Scientist: What is the target?

Colleague: It is an HTH cro/C1-type domain-containing protein from Betaproteobacteria, possibly just one domain of it. The site centres on an arginine-rich helix near the N terminus and the loop that follows.

Scientist: The binder is a nanobody, and both chains are numbered sequentially.

The target sequence is: MYTPLKQARIRRGQTLADVAQAVETDDSTISRIENRKQSASPELAEKLARHFGNAVTEIEIIYPERFMQSEKA

The starting binder is: QVQLVESGGGLVQAGGSLTLSCVASGRTSSLDFMGWFRQAPGKEREFVAAINLKTGSTNYADSVKGRFTISRDDAKNTVYLQMNSLKPEETAVYYCAAVDLKELDEEYDPYQYWGQGTQVTVSS

Structure prediction before any mutation:
């Protein structure tokens, strides 16, 4: 199951580089966050949510596991 | 291999409505997302709306929320974009696109399949 952030990026047709540039970080940081290998800081989560126009929210970015376990519901 | 064909474009007055259709053919059961993008002359292609074909979940650009609705008919392998309250600045070629997550290359555009586009012209 992909995280809400990864799904939002993919649905909007953006590469890791596109997102990284928009929030002023590197591609590998976006990759690690969207794949749950690194936690997003509150500041980065806010920038990401704003970049996506709240198609993915700060809470979904910071706590992705809360939104991945209800796939069947 | 997936082919996408858009239809429903045309000329409409500002404030009017149009419904775009995108028919998918080929190995469509593997698709995870379908969506709509648009490109006005001299501008970058921009996201409009997408639907998760497995869950039905939808997503919209801020500029179209509340006016546009994406929906699907799984029996026809068709995705629709209902566009209401159209504005002149929404004049563009509208493209249907699709994602197969198993074919995703994260260095490139996630959408692997694209239609040829349908022109929407909104007159003032």
């Amino acid at each position: 199951m992909y995280t809400p952030l990864k799904q939002a990026r993919i649905r909007r047709g953006q590469t890791l580089a596109d997102v990284a540039q928009a929030v002023e970080t590197d591609d590998s940081t976006i990759s690690r966050i969207e794949n749950r290998k690194q936690s997003a800081s509150p500041e980065l989560a806010e920038k990401l949510a704003r970049h996506f126009g709240n198609a993915v929210t700060e809470i979904e970015i910071i706590y992705p596991e809360r939104f991945m376990q209800s796939e069947k519901a | 291999q997936v082919q996408l064909v858009e239809s429903g474009g045309g000329l409409v007055q500002a404030g009017g409505s149009l419904t775009l259709s995108c028919v998918a053919s080929g190995r469509t059961s593997s698709l995870d997302f379908m969506g709509w993008f648009r490109q006005a002359p001299g501008k970058e292609r921009e996201f409009v709306a997408a639907i998760n074909l497995k869950t039905g979940s939808t997503n919209y650009a801020d500029s179209v929320k509340g006016r546009f609705t994406i929906s699907r008919d799984d029996a026809k392998n068709t995705v629709y974009l209902q566009m209401n309250s159209l504005k002149p600045e929404e004049t563009a070629v509208y493209y249907c696109a699709a994602v197969d997550l198993k074919e995703l290359d994260e260095e490139y555009d996630p959408y692997q399949y694209w239609g040829q586009g349908t022109q929407v012209t909104v007159s003032s």

How should I read the results?

Colleague: Every structure and every rise, fall or tie in affinity is computed, not measured. Each variant is built on the best design so far, the baseline, and compared with it.

Scientist: What happens with L to F at position 104 and E to W at 107, in the binder's CDR3?

Colleague: Predicted affinity decreases. L104 rests against target I10, while E107 only grazes target T15. The variant has no reliable pose, so either bulkier replacement could be responsible.

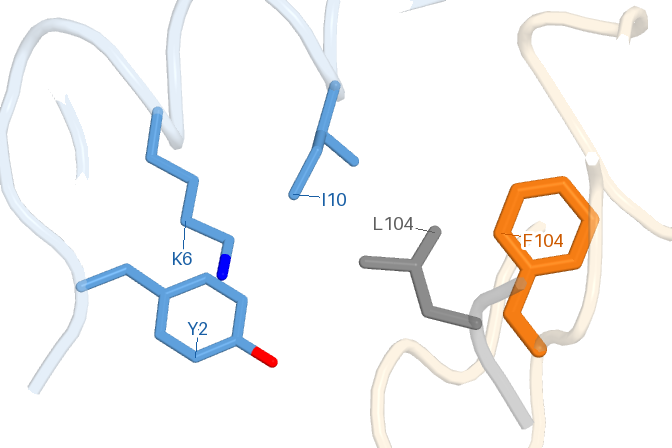
L to F at 104, overlaid on the earlier pose near target Y2, K6 and I10, with the old side chain gray, the new orange and the target blue. Only one of the repeated predictions is pictured each time, with dashes for its possible hydrogen bonds; the text goes by what most predictions agree on, which may be fewer bonds.

Scientist: And Y to V at position 111, also in CDR3?

Colleague: That is a poorer predicted binder, with an uncertain pose. Y111 lies against target R11 and G13 and hydrogen-bonds to the R11 backbone. Valine lacks both its reach and its hydroxyl.

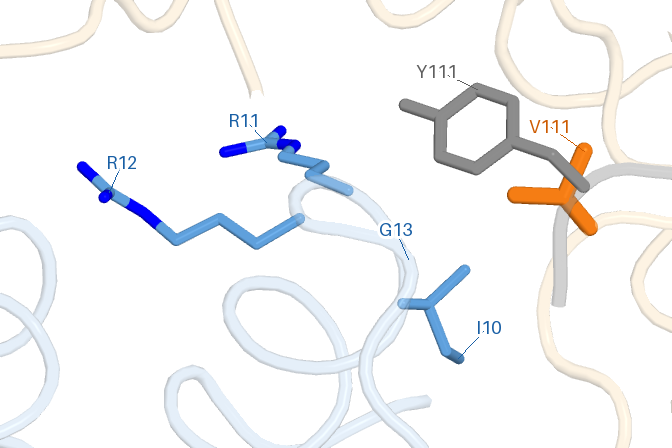
Y to V at 111 beside target R11 and G13.

Scientist: How about F to S at position 33, in CDR1, with L to F at 104?

Colleague: Predicted affinity falls. F33 covers target Q7, I10 and R11, and serine offers much less surface. With no dependable pose, I can't separate that from the change at 104, beside target I10.

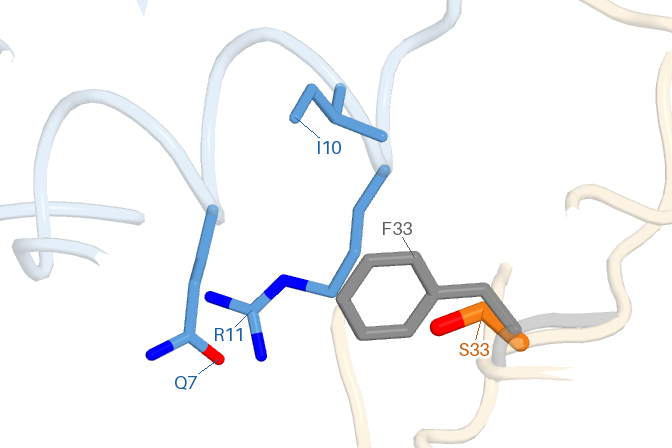
F to S at 33, overlaid on the earlier pose near target Q7, I10 and R11.

Scientist: What does Y to F at position 111 do?

Colleague: It lowers predicted affinity, and the placement becomes uncertain. Only the hydroxyl is removed, which suggests that the hydrogen bond to target R11's backbone matters beyond the ring's packing.

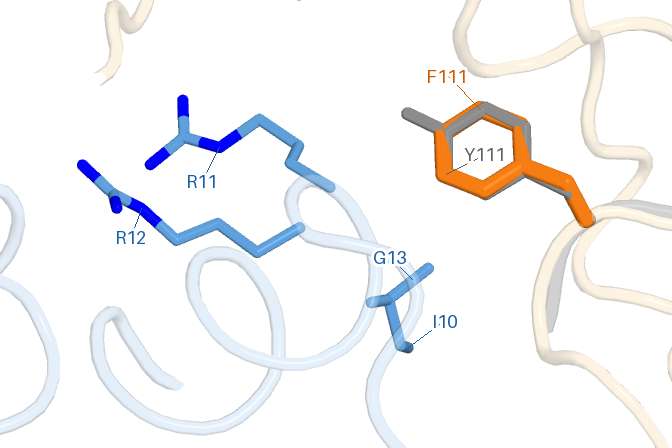
Y to F at 111, overlaid on the earlier pose near target R11 and G13.

Scientist: What about F to E at position 33 and E to W at 106, in CDR3?

Colleague: The result is a poorer predicted binder, without a trustworthy pose. It puts charge beside hydrophobic target I10 and removes E106's salt bridge to target K6. Either could hurt.

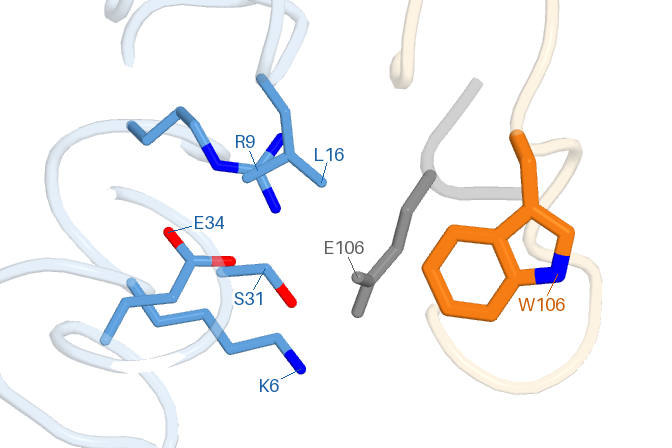
E to W at 106, overlaid on the earlier pose near target K6, R9 and E34.

Scientist: And E to L at position 103 with E to D at 106?

Colleague: Predicted affinity increases, making this the baseline. D106 keeps the salt bridge to target K6, adds one to R9 and nestles against R9 and L16, though the target's like-charged E34 remains close. The shorter acid plausibly fits better. CDR3 position 103 makes no lasting contact before or after, but its contribution isn't isolated.

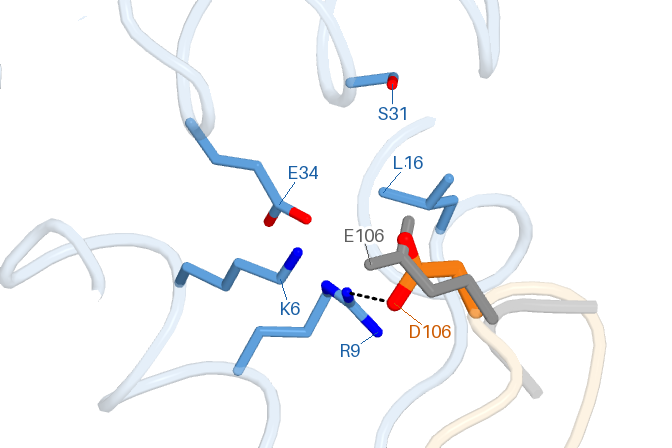
E to D at 106 among target K6, R9, L16 and E34.

Scientist: How do F to Y at position 33 and Y to L at 111 fare?

Colleague: Predicted affinity decreases sharply, and no clear pose emerges. F33 touches target I10 and R11 in the baseline. Leucine cannot reproduce Y111's hydrogen bond to target R11, making it a suspect, but the pair doesn't settle that.

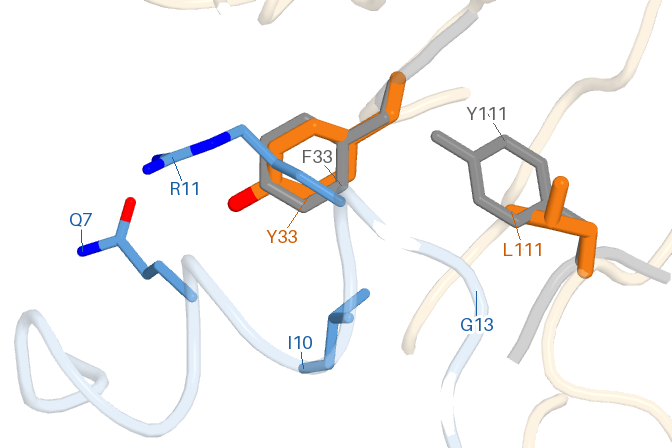
F to Y at 33 and Y to L at 111, overlaid on the earlier pose near target I10, R11 and G13.

Scientist: What about L to F at position 104 with Y to F at 108, in CDR3?

Colleague: This is a poorer predicted binder. F104 keeps target I10, loses Y2 and gains a backbone hydrogen bond to K6. Position 108 still skims target T15, and now D27 too.

The pose shifts. Binder F47 gains contact with target G13, and binder S57 and N59 engage target R11. However, binder F37, N59 and Y60 lose their packing or hydrogen bonds with target R12, which may outweigh the gains.

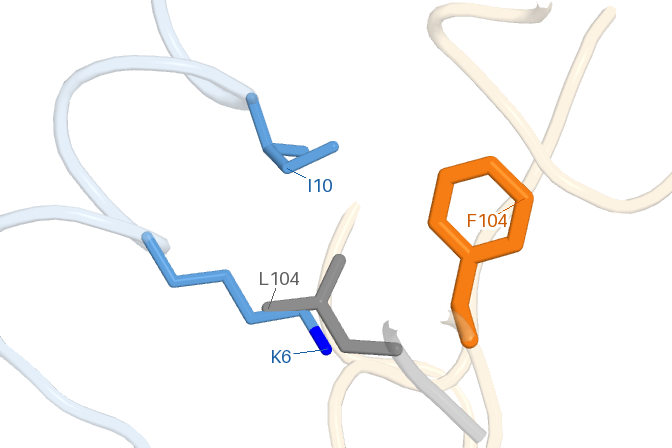
L to F at 104 near target K6 and I10, with the old binder overlaid on the new pose.

Scientist: And Y to S at position 111?

Colleague: Predicted affinity drops steeply, with no reliable pose. Serine has a hydroxyl, but is probably too short to reach target R11's backbone or cover G13.

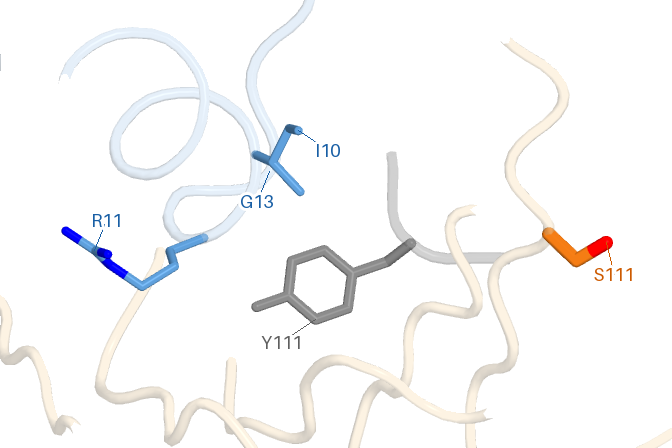
Y to S at 111, overlaid on the earlier pose near target R11 and G13.

Scientist: What does P to L at position 110, in CDR3, do?

Colleague: It decreases predicted affinity and leaves the pose unresolved. P110 fits against target I10, G13 and Q14. Its compact ring may suit that spot while also holding the loop's shape.

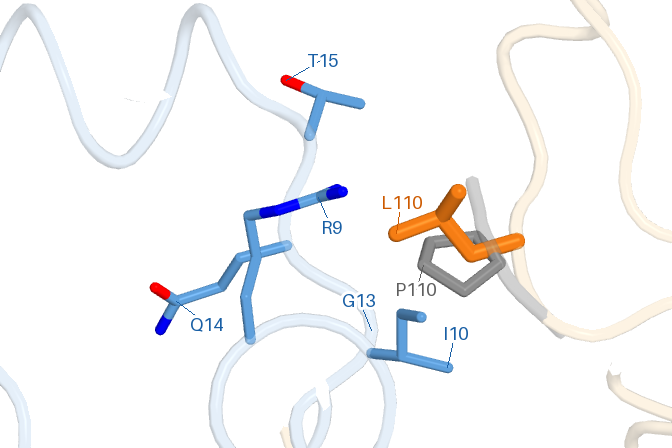
P to L at 110 beside target I10, G13 and Q14.

Scientist: How about D to Y at position 106 with Y to L at 111?

Colleague: That is a much poorer predicted binder, with no dependable placement. It removes both the acid pairing with target K6 and R9 and the hydrogen bond to target R11, and I can't apportion the loss.

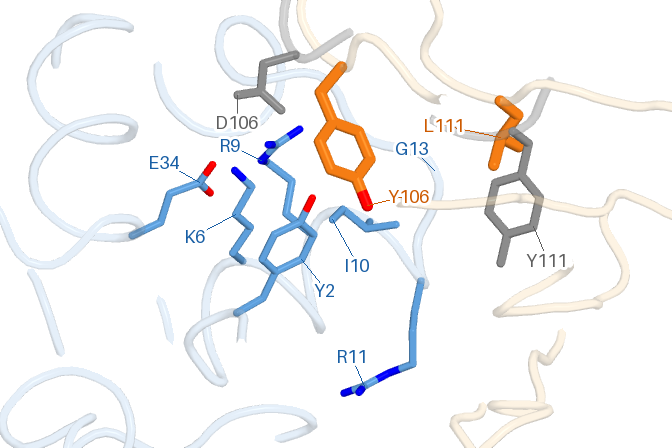
D to Y at 106 and Y to L at 111, overlaid on the earlier pose near target K6, R9 and R11.

Scientist: And E to D at position 107 with Y to E at 108?

Colleague: We get a better predicted binder, which becomes the baseline. Position 107 goes from brushing target T15 to sitting near the like-charged target D27, while 108 still only brushes T15. Those contacts don't explain the gain.

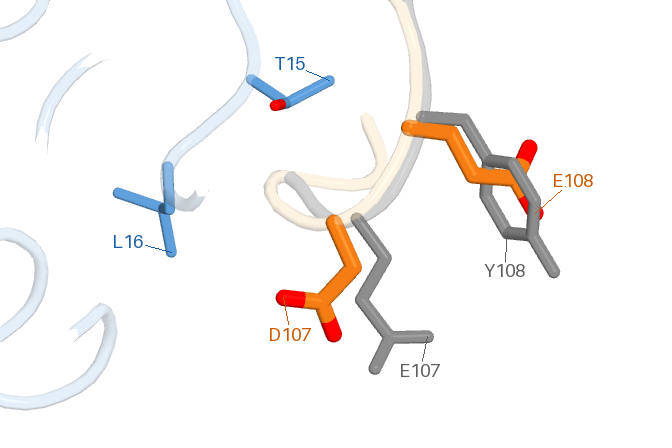
E to D at 107 and Y to E at 108 near target T15 and L16.

Scientist: What about D to I at position 106 and P to Y at 110?

Colleague: Predicted affinity decreases greatly, and the pose is uncertain. Baseline D106 pairs with target K6 and R9, and now shares a backbone hydrogen bond with target L16. Isoleucine cannot form salt bridges, and tyrosine may crowd proline's spot by target G13.

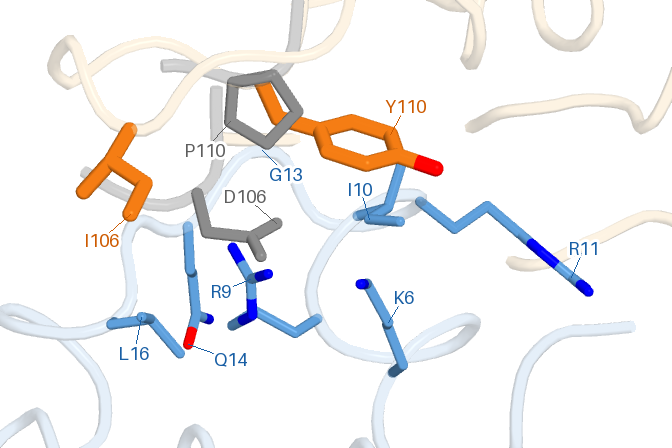
D to I at 106 and P to Y at 110, overlaid on the earlier pose near target K6, R9 and G13.

Scientist: What does E to D at position 108 do?

Colleague: Predicted affinity is essentially unchanged, so the baseline stays. Either acid only grazes target T15, so length seems unimportant.

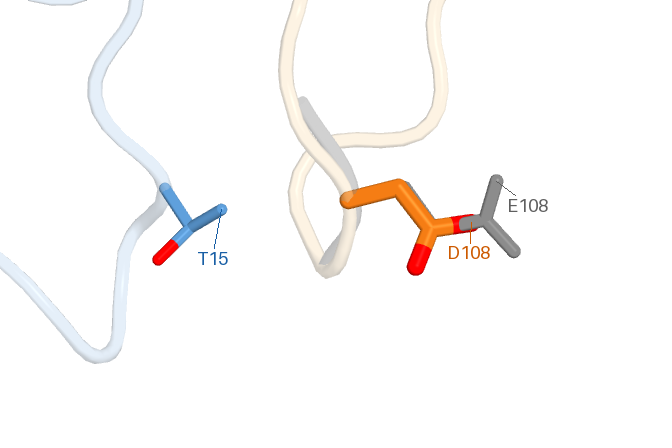
E to D at 108 beside target T15.

Scientist: And K to R at position 54, in CDR2, with E to K at 108?

Colleague: Predicted affinity holds about level, and neither change is kept. Position 54 has no persistent contact either way, and 108 still skims target T15. Even a charge reversal seems tolerated at this edge.

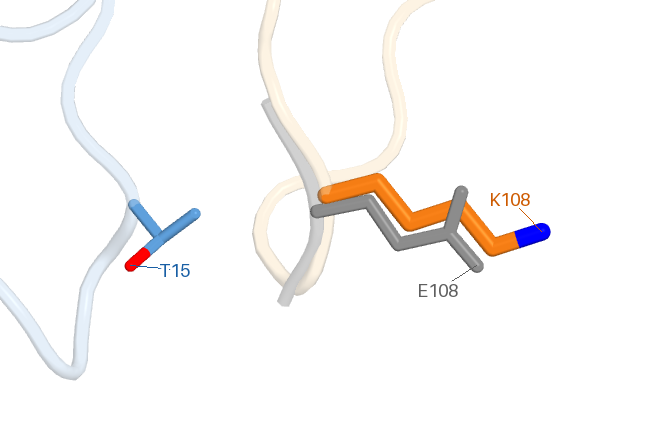
E to K at 108 beside target T15.

Scientist: How does F to Y at position 33 fare alone?

Colleague: Predicted affinity increases, and it is the new baseline. Both rings lie against target I10, and no new hydrogen bond appears to explain the gain. It does suggest that leucine at 111 drove the loss when those changes were paired, although the baseline differed then.

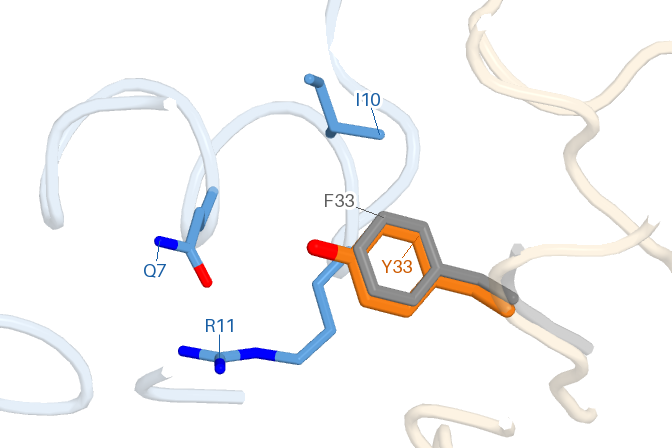
F to Y at 33 near target Q7, I10 and R11.

Scientist: What about E to D at position 108 with P to Y at 110?

Colleague: That gives a far poorer predicted binder, lacking a clear pose. The change at 108 was neutral alone, so the likely cause is disturbing proline's fit against target I10, G13 and Q14.

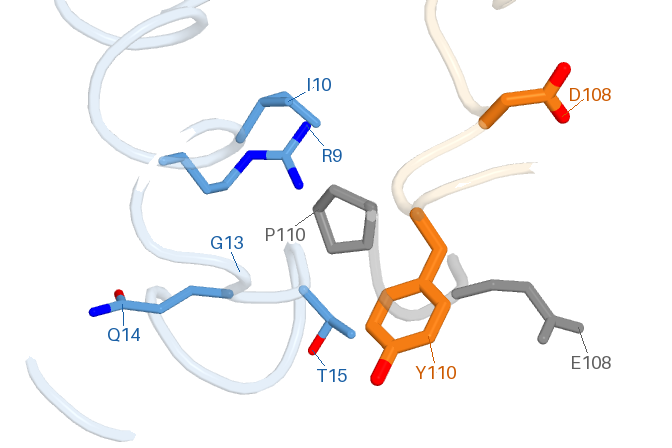
P to Y at 110 and E to D at 108 near target I10, G13, Q14 and T15.

Scientist: And P to L at position 110 with Y to V at 111?

Colleague: Predicted affinity falls heavily, with no reliable pose. Each change was unfavorable alone, and together they replace neighbouring residues that cover target I10, R11, G13 and Q14.

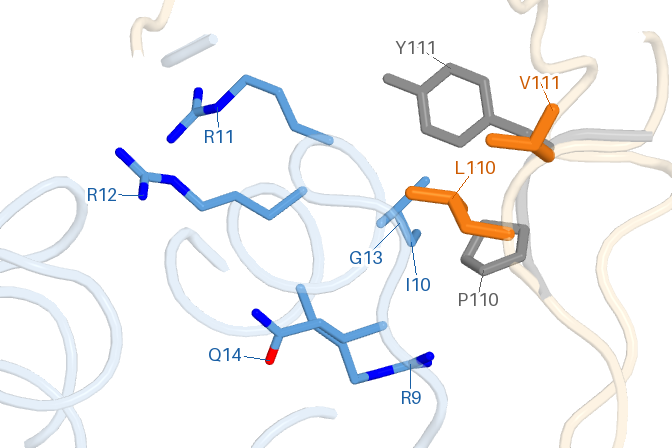
P to L at 110 and Y to V at 111, overlaid on the earlier pose near target I10, R11, G13 and Q14.

Scientist: Which design is best overall?

Colleague: The one carrying Y33, L103, D106, D107 and E108. It is a far better predicted binder than the start, with moderate confidence in its interface.

Its sequence is: QVQLVESGGGLVQAGGSLTLSCVASGRTSSLDYMGWFRQAPGKEREFVAAINLKTGSTNYADSVKGRFTISRDDAKNTVYLQMNSLKPEETAVYYCAAVDLKLLDDDEDPYQYWGQGTQVTVSS

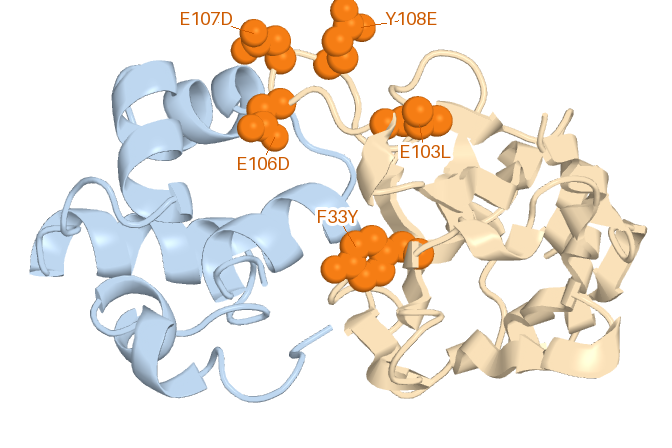
The final complex, with the target pale blue, the binder pale orange and the side chains differing from the start as orange spheres.

Scientist: So what does this target want from a binder?

Colleague: The predictions favor hydrophobic cover over target I10, supplied by binder Y33, V99, L101, L104 and P110. They favor a short acid at binder 106 for target K6 and R9, proline at 110, and tyrosine at 111, whose ring and hydroxyl both appear useful against target R11. Binder F47, N59 and Y60 hold target R12 in the model, though they were never varied. Binder position 108 appears permissive.

The predictions argue against replacing P110 or Y111. Variants with phenylalanine at 104, serine or glutamate at 33, or no acid at 106 also have lower predicted affinity, though those changes were only tried in pairs.